# Side-chain replacements in an antibody Fv modelled against ribosomal protein L6

The target was 50S ribosomal protein L6: MVIGVTEGFTKKLQLVGVGYRAAVKGNVINLSLGFSHPVDHQLPAGITAECPTQTEIVLKGADKQVIGQVAADLRAYRRPEPYKGKGVRYADEVVRTKEAKKK

The starting antibody Fv was: VH: QVQLVQSGAEVKKPGASVKVSCKASGYTFDDHWLHWVRQAPGQGLEWMGYIVPLAGITKYHQNFKDRVTMTRDTSISTAYMELSRLRSDDTAVYYCARASEDKDKGMVFDYWGQGTTVTVSS VL: DIVMSQSPSSLSASVGDRVTITCKSSQSLFNSNHNRNALAWYQQKPGKSPKLLIYWASSRESGVPDRFSGSGSGTDFTLTISSLQPEDFATYYCQQHYSDYTFGQGTKLEIK

Folding the sequences together gives this model.
């Protein structure tokens, strides 16, 4: 009987910006994204995360749709901005940046 | 120019619910968190919670978490705050406020709606 | 919750006076990751929405006159108006944005 040795799905995110960082403690992802305080994101049941570096998040779990939703939620806290691409992005995302003059 | 335009004044009875709208214009709606703040007559400002428009993620102050629901419709750049089981001490002006996108300013409220007066009376 | 206490609750002053309003928090607002204090000041005129004056304790918002300045750190903060003008009649609120965004109870400034 072959039960339950399932390949999990993974989704990777990157943080871009000076001082932006992520850490995982249990089922909570702590994000420093340039706000006046960090953001704590509670992971749903069945999803785990790890941070290979302070600027990388790897989500793992058996439900691809839930992983995708968690990844989208994390990115939504601060999506990449158009000047330097600062924000939370999918690892495979191409971010258009603009060179802008301050007025 | 940035504008936050709120729905009109409401008169409600205790036990009812109210839903206040906040329509944003002049900026990209999904780029700024929206906060709700109320002010009872003659009183100070009370933070109620926020919504992250892109994903609909919310955080509510503990005093309201049982009775408040914050939602948005990104297709019309509009946020909503619904407060249920109204009491007379919920009589206040309700404001929506935009958090600054400027990373160097932190989470401060750079633009506010005009306010919506909600009166709860028996 | 972080409790924010303002002093005084109200005051009257003359045009040209230097006015000081204080704000104390129940815990430090210093954010070591940003090396800044998470405190803002707002002005609210009667019948109007609040207007941002100061962020990060001491940084002035664009368009705010030079006579407004903020100072302080940790738990003790001050808003100063260096030369009071007639249009400065308002209520002033401090607000911490360190955790859950609480406001002080306000300081009503009357001009005589």
């Amino acid at each position: 009987m072959v039960i339950g040795v399932t390949e999990g799905f993974t989704k990777k995110l990157q943080l871009v910006g000076v001082g932006y960082r992520a850490a995982v403690k249990g089922n909570v992802i702590n994000l420093s994204l340039g706000f006046s305080h960090p953001v704590d994101h509670q992971l749903p049941a069945g999803i785990t995360a790890e941070c290979p570096t302070q600027t990388e998040i790897v989500l793992k779990g058996a439900d691809k749709q839930v992983i995708g939703q968690v990844a989208a939620d994390l990115r939504a806290y601060r999506r990449p901005e158009p000047y330097k691409g600062k924000g939370v992005r999918y690892a495979d995302e191409v971010v258009r940046t603009k060179e802008a003059k301050k007025k | 120019q940035v504008q936050l335009v709120q729905s009109g004044a409401e008169v409600k009875k205790p036990g009812a619910s109210v839903k206040v709208s906040c329509k944003a214009s002049g900026y990209t709606f999904d780029d700024h968190w929206l906060h709700w703040v109320r002010q009872a007559p003659g009183q100070g400002l009370e933070w109620m919670g926020y919504i992250v428009p892109l994903a609909g993620i919310t955080k509510y102050h503990q005093n309201f978490k049982d009775r408040v629901t914050m939602t948005r419709d990104t297709s019309i750049s509009t946020a909503y705050m619904e407060l249920s089981r109204l009491r007379s001490d919920d009589t206040a002006v309700y404001y929506c406020a935009r958090a600054s996108e400027d990373k160097d300013k932190g989470m401060v409220f750079d633009y506010w709606g005009q306010g919506t007066t909600v009166t709860v009376s028996s | 919750d972080i409790v924010m206490s303002q002093s005084p609750s109200s005051l009257s002053a003359s045009v040209g006076d230097r006015v000081t309003i204080t704000c104390k928090s129940s815990q430090s607002l210093f954010n070591s990751n940003h090396n800044r204090n998470a405190l803002a000041w707002y002005q609210q005129k009667p019948g109007k929405s609040p207007k941002l004056l100061i962020y990060w304790a001491s940084s002035r918002e664009s368009g705010v006159p030079d006579r407004f300045s903020g100072s302080g750190s940790g738990t003790d903060f001050t808003l100063t108006i260096s030369s009071l003008q007639p249009e400065d009649f308002a209520t002033y609120y401090c607000q911490q944005h360190y955790s859950d965004y609480t406001f002080g109870q306000g300081t009503k400034l009357e001009i005589k």

Numbering is sequential along each chain. Binder residues carry the prefix VH or VL, and all others belong to the target.

The site had two main parts. Target residues G34 to H37 formed a loop that faced mostly VL, while helical D73, A76 and Y77, with nearby R79, faced VH. VH W33 spanned both, touching F35, V39 and Y77. All structures and binding effects here were computed and would need experimental confirmation.

## VH K103D

VH K103D left the Fv a stronger predicted binder than the start. The lysine, in CDR-H3, had only grazed Y20, G34, R78 and K86. Aspartate formed salt bridges with R78 and K86 and lay against Y20, to which it hydrogen-bonded, while VH E101 gained a backbone hydrogen bond to R78. An acid probably suited this basic patch better than another positive charge. The replacement was carried forward.

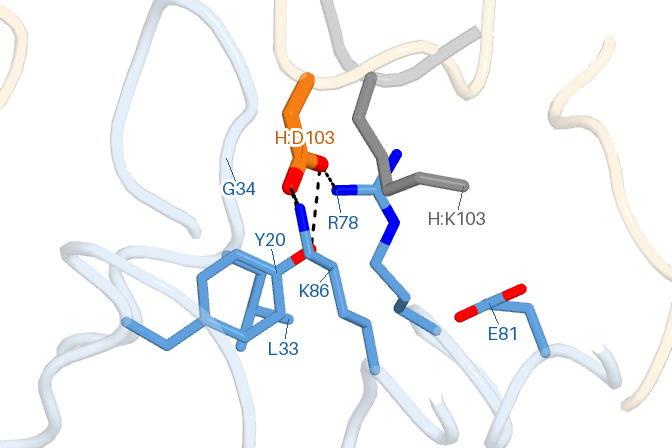
VH K103D is shown near Y20, R78 and K86, with the old side chain gray, the new one orange and target residues blue. These views use one predicted model apiece and draw its polar contacts as dashes; the text goes by what most predictions agree on, which may be fewer bonds.

## VH D102I

With VH D102I, predicted association was strongly disfavored relative to the best design so far. This CDR-H3 aspartate had only brushed R78, and the variant could not be placed reliably on the target, so contacts did not explain the loss.

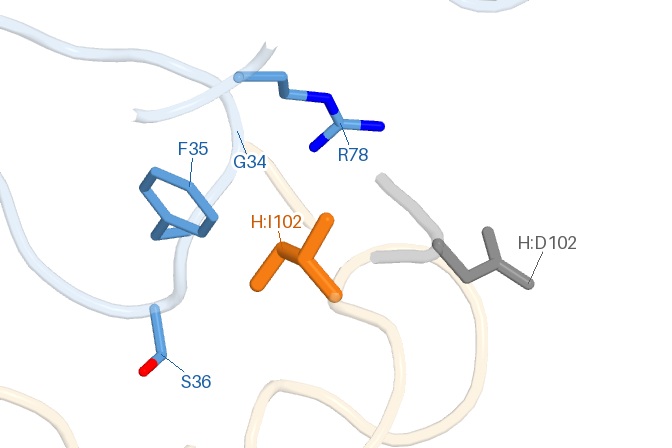
VH D102I is shown with target G34, F35, S36 and R78.

## VH I57F

Modelled binding moved sharply downward after VH I57F. The CDR-H2 isoleucine had rested on D73 and Y77. No dependable binding geometry emerged for phenylalanine, leaving a poor fit against the helix as only a conjecture.

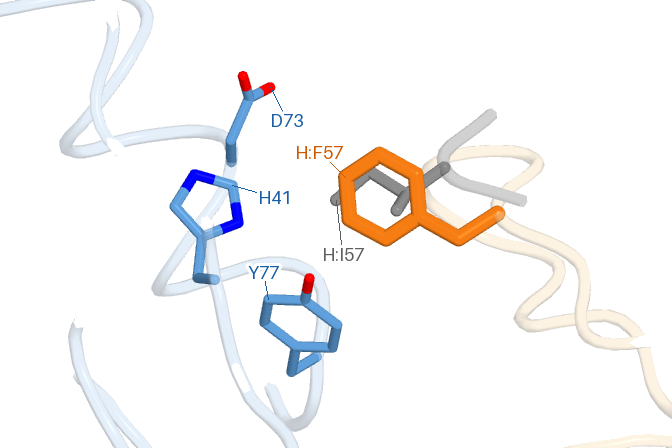
VH I57F is shown with target H41, D73 and Y77.

## VH E101M

VH E101M made the Fv a much stronger predicted binder. Methionine kept this CDR-H3 position's backbone hydrogen bond to R78 and added packing against F35. Elsewhere, VH V52 gained contact with A76, and VH A55 with D73. A flexible, nonpolar side chain plausibly suited the F35 ring better than a carboxylate. The replacement was retained alongside VH K103D.

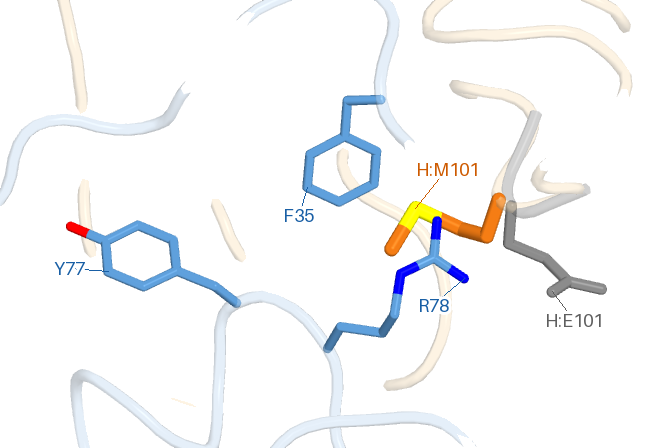
VH E101M is shown with target F35, Y77 and R78.

## VL N31Y

For the variant carrying VL N31Y, computed association was less favorable than for the best design so far. The CDR-L1 asparagine had hydrogen-bonded to the S36 backbone. Tyrosine instead lay against S36 and H37, and VH A55 lost its D73 contact. The added packing apparently did not repay these losses.

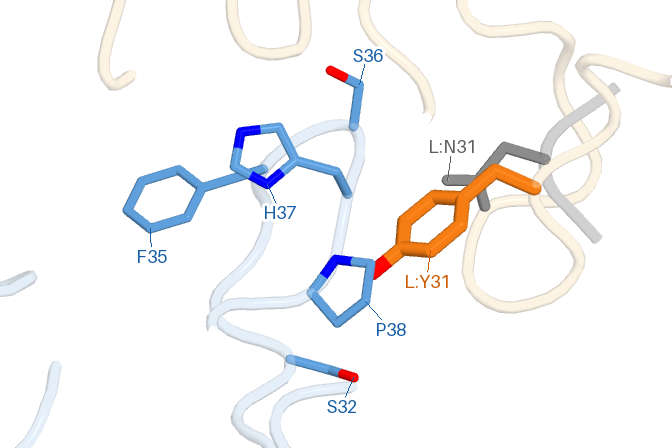
VL N31Y is shown with target F35, S36 and H37.

## VH A55F

Predicted binding fell steeply after VH A55F. The CDR-H2 alanine had sat against D73, whereas phenylalanine met A72 and A76. So close to the helix, a large ring was probably hard to accommodate.

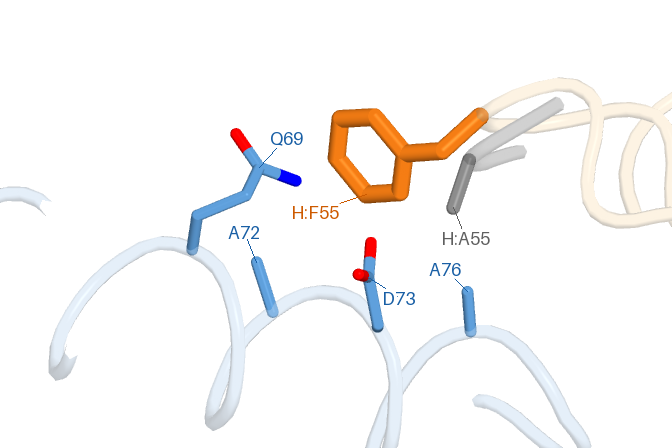
VH A55F is shown with target A72, D73 and A76.

## VH G106T

VH G106T left the Fv about as good a binder in the model. The CDR-H3 glycine had scarcely reached S36. Threonine packed against F35 and VH W33 gained contact with H37, but VH D103 lost its packing on Y20. These shifts may have offset each other, and glycine was kept.

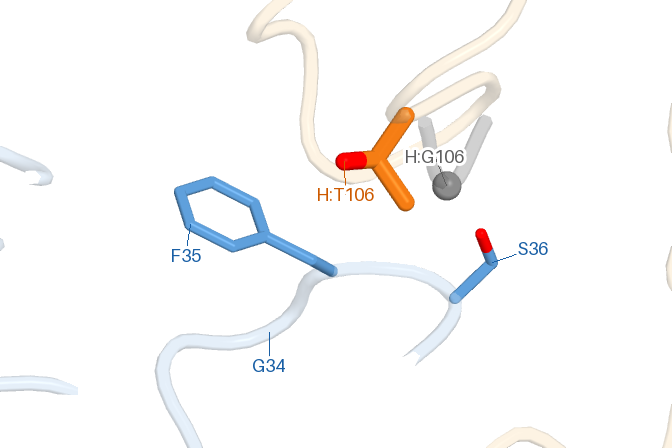
VH G106T is shown with target G34, F35 and S36.

## VH D103K

With VH D103K, modelled association was heavily disfavored against the best design so far. The restored lysine lay against G34, giving up both salt bridges and the interactions with Y20. Repulsion from R78 and K86 likely added to the cost.

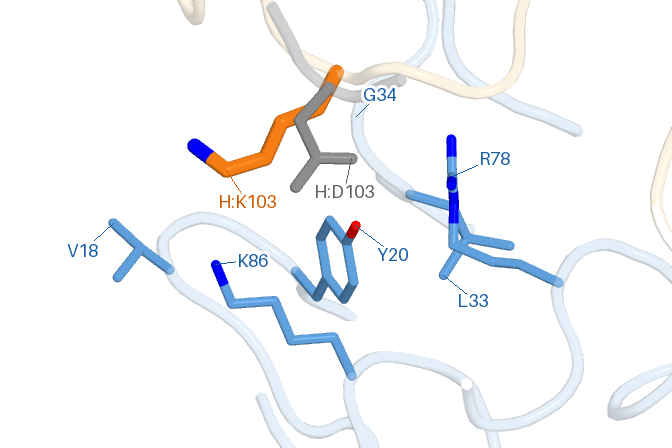
VH D103K is shown with target Y20, G34, R78 and K86.

## VH L54K

Computed binding moved downward after VH L54K. The CDR-H2 leucine had covered A76 and R79, but lysine kept only the A76 contact. Its positive charge was presumably unwelcome beside the arginine.

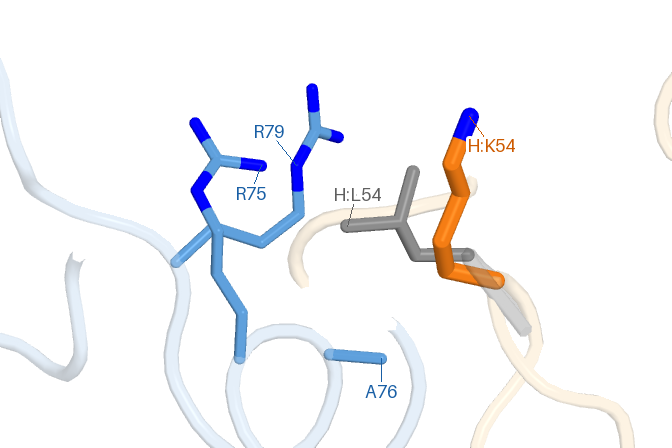
VH L54K is shown with target R75, A76 and R79.

## VH G106D

VH G106D produced a far weaker predicted binder. Unlike glycine, aspartate packed against F35 and S36 and hydrogen-bonded to both the backbone and side chain of S36, while VL H97 lost its packing there. Since threonine had been tolerated, the cost of burying a charge may have outweighed the new bonds.

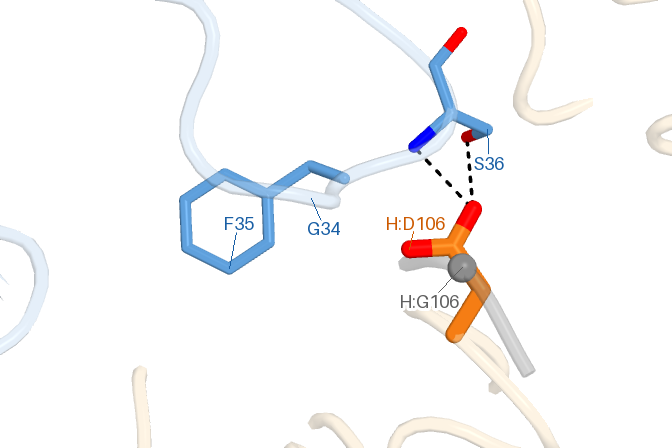
VH G106D is shown with target G34, F35 and S36.

## VL H97L

For the variant carrying VL H97L, predicted association was favored over the best design so far. The CDR-L3 histidine had packed against S36 and hydrogen-bonded to it through both side chain and backbone. Leucine kept only the backbone bond, so the contacts did not account for the gain. The replacement joined VH K103D/E101M.

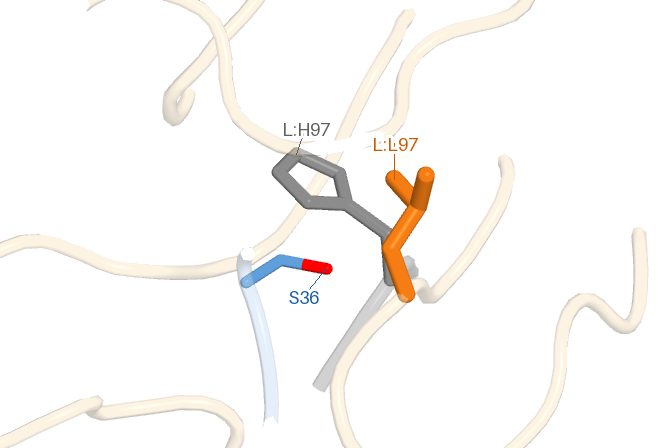
VL H97L is shown with target S36.

## VH D103I

Modelled binding declined after VH D103I. Isoleucine rested on G34 and lost the aspartate's interactions with Y20, R78 and K86, suggesting that nonpolar bulk could not substitute for charge pairing.

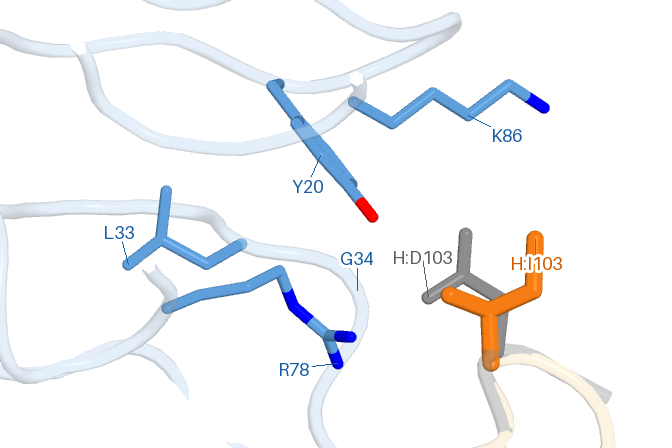
VH D103I is shown with target Y20, G34, R78 and K86.

## VH I57F in the later background

VH I57F, now in a design that also held VH E101M and VL H97L, left the Fv a weaker predicted binder. Phenylalanine kept the D73 and Y77 contacts and reached H41, but VH V52 lost its packing against A76 and Y77. Disturbed packing along the helix could explain both results with this replacement.

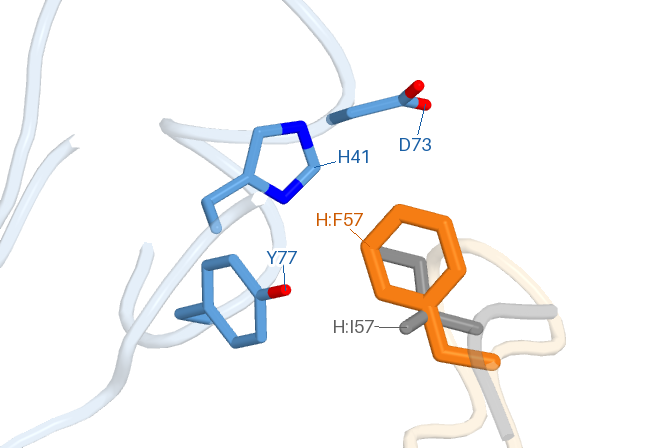
VH I57F is shown again with target H41, D73 and Y77.

## VH D103E

With VH D103E, computed association was roughly on par with the best design so far. Glutamate preserved the Y20 interactions and the K86 salt bridge, lost the bridge to R78 and added contact with G34. Negative charge seemed to matter more than side-chain length. Aspartate was kept.

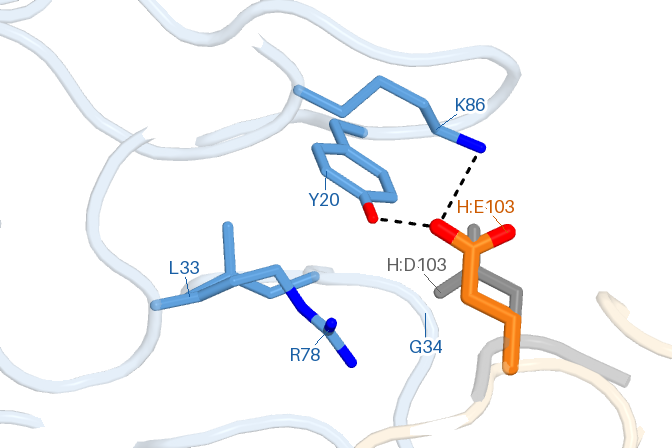
VH D103E is shown with target Y20, G34, R78 and K86.

## VH D31K

Predicted binding moved downward after VH D31K. The CDR-H1 aspartate had formed a salt bridge with R79, whereas lysine merely lay against it. VH D30 took over the bridge, but this apparently did not offset placing like charges together.

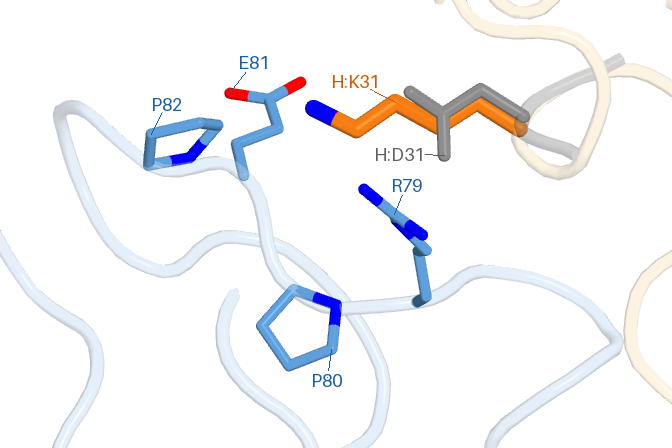
VH D31K is shown with target R79, P80, E81 and P82.

## VH A55N

VH A55N left the Fv a much weaker binder in the model. In this background, alanine had only skimmed D73 and A76. Asparagine hydrogen-bonded to D73 and packed against A76, while VH V52 lost its own A76 contact. As with phenylalanine, crowding was a plausible cause.

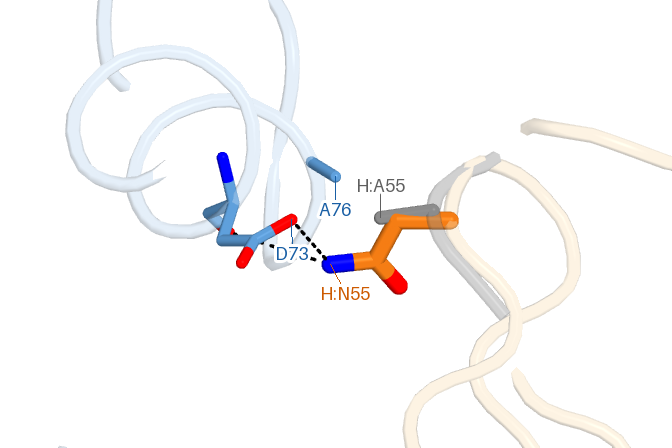
VH A55N is shown with target D73 and A76.

## The resulting design and the target's preferences

The best design overall combined VH K103D/E101M with VL H97L: VH: QVQLVQSGAEVKKPGASVKVSCKASGYTFDDHWLHWVRQAPGQGLEWMGYIVPLAGITKYHQNFKDRVTMTRDTSISTAYMELSRLRSDDTAVYYCARASMDDDKGMVFDYWGQGTTVTVSS VL: DIVMSQSPSSLSASVGDRVTITCKSSQSLFNSNHNRNALAWYQQKPGKSPKLLIYWASSRESGVPDRFSGSGSGTDFTLTISSLQPEDFATYYCQQLYSDYTFGQGTKLEIK

It was predicted to bind far better than the start, and its interface was modelled with confidence.

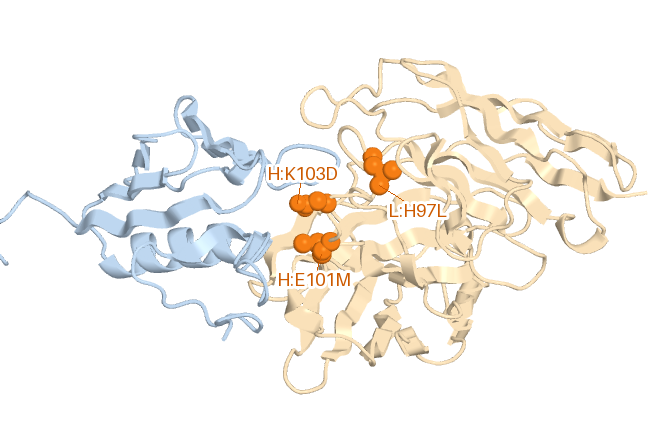
The final complex is shown with the target pale blue, the binder pale orange, and the VH K103D/E101M and VL H97L side chains as orange spheres.

The predictions favored acids opposite the target's basic residues: aspartate or glutamate at VH 103, by Y20, R78 and K86, and aspartate at VH 31, by R79. They favored methionine at VH 101, which joined VH W33 and VH M107 around F35. Along the helix they preferred aliphatic VH L54 and VH I57, with a small alanine at VH 55. At S36 they favored the hydrogen-bonding VL N31 and, for unclear reasons, leucine at VL 97. Other contacting residues, including VH W33, VH V52, VH M107 and VL Y101, were never varied, so their requirements remained untested.

The same predictions argued against lysine at VH 31, 54 or 103, isoleucine at VH 102 or 103, larger side chains at VH 55, aromatic rings at VH 57 or VL 31, and aspartate at VH 106. Extra contacts alone were a poor guide, since several variants gained hydrogen bonds or packing yet lost predicted affinity.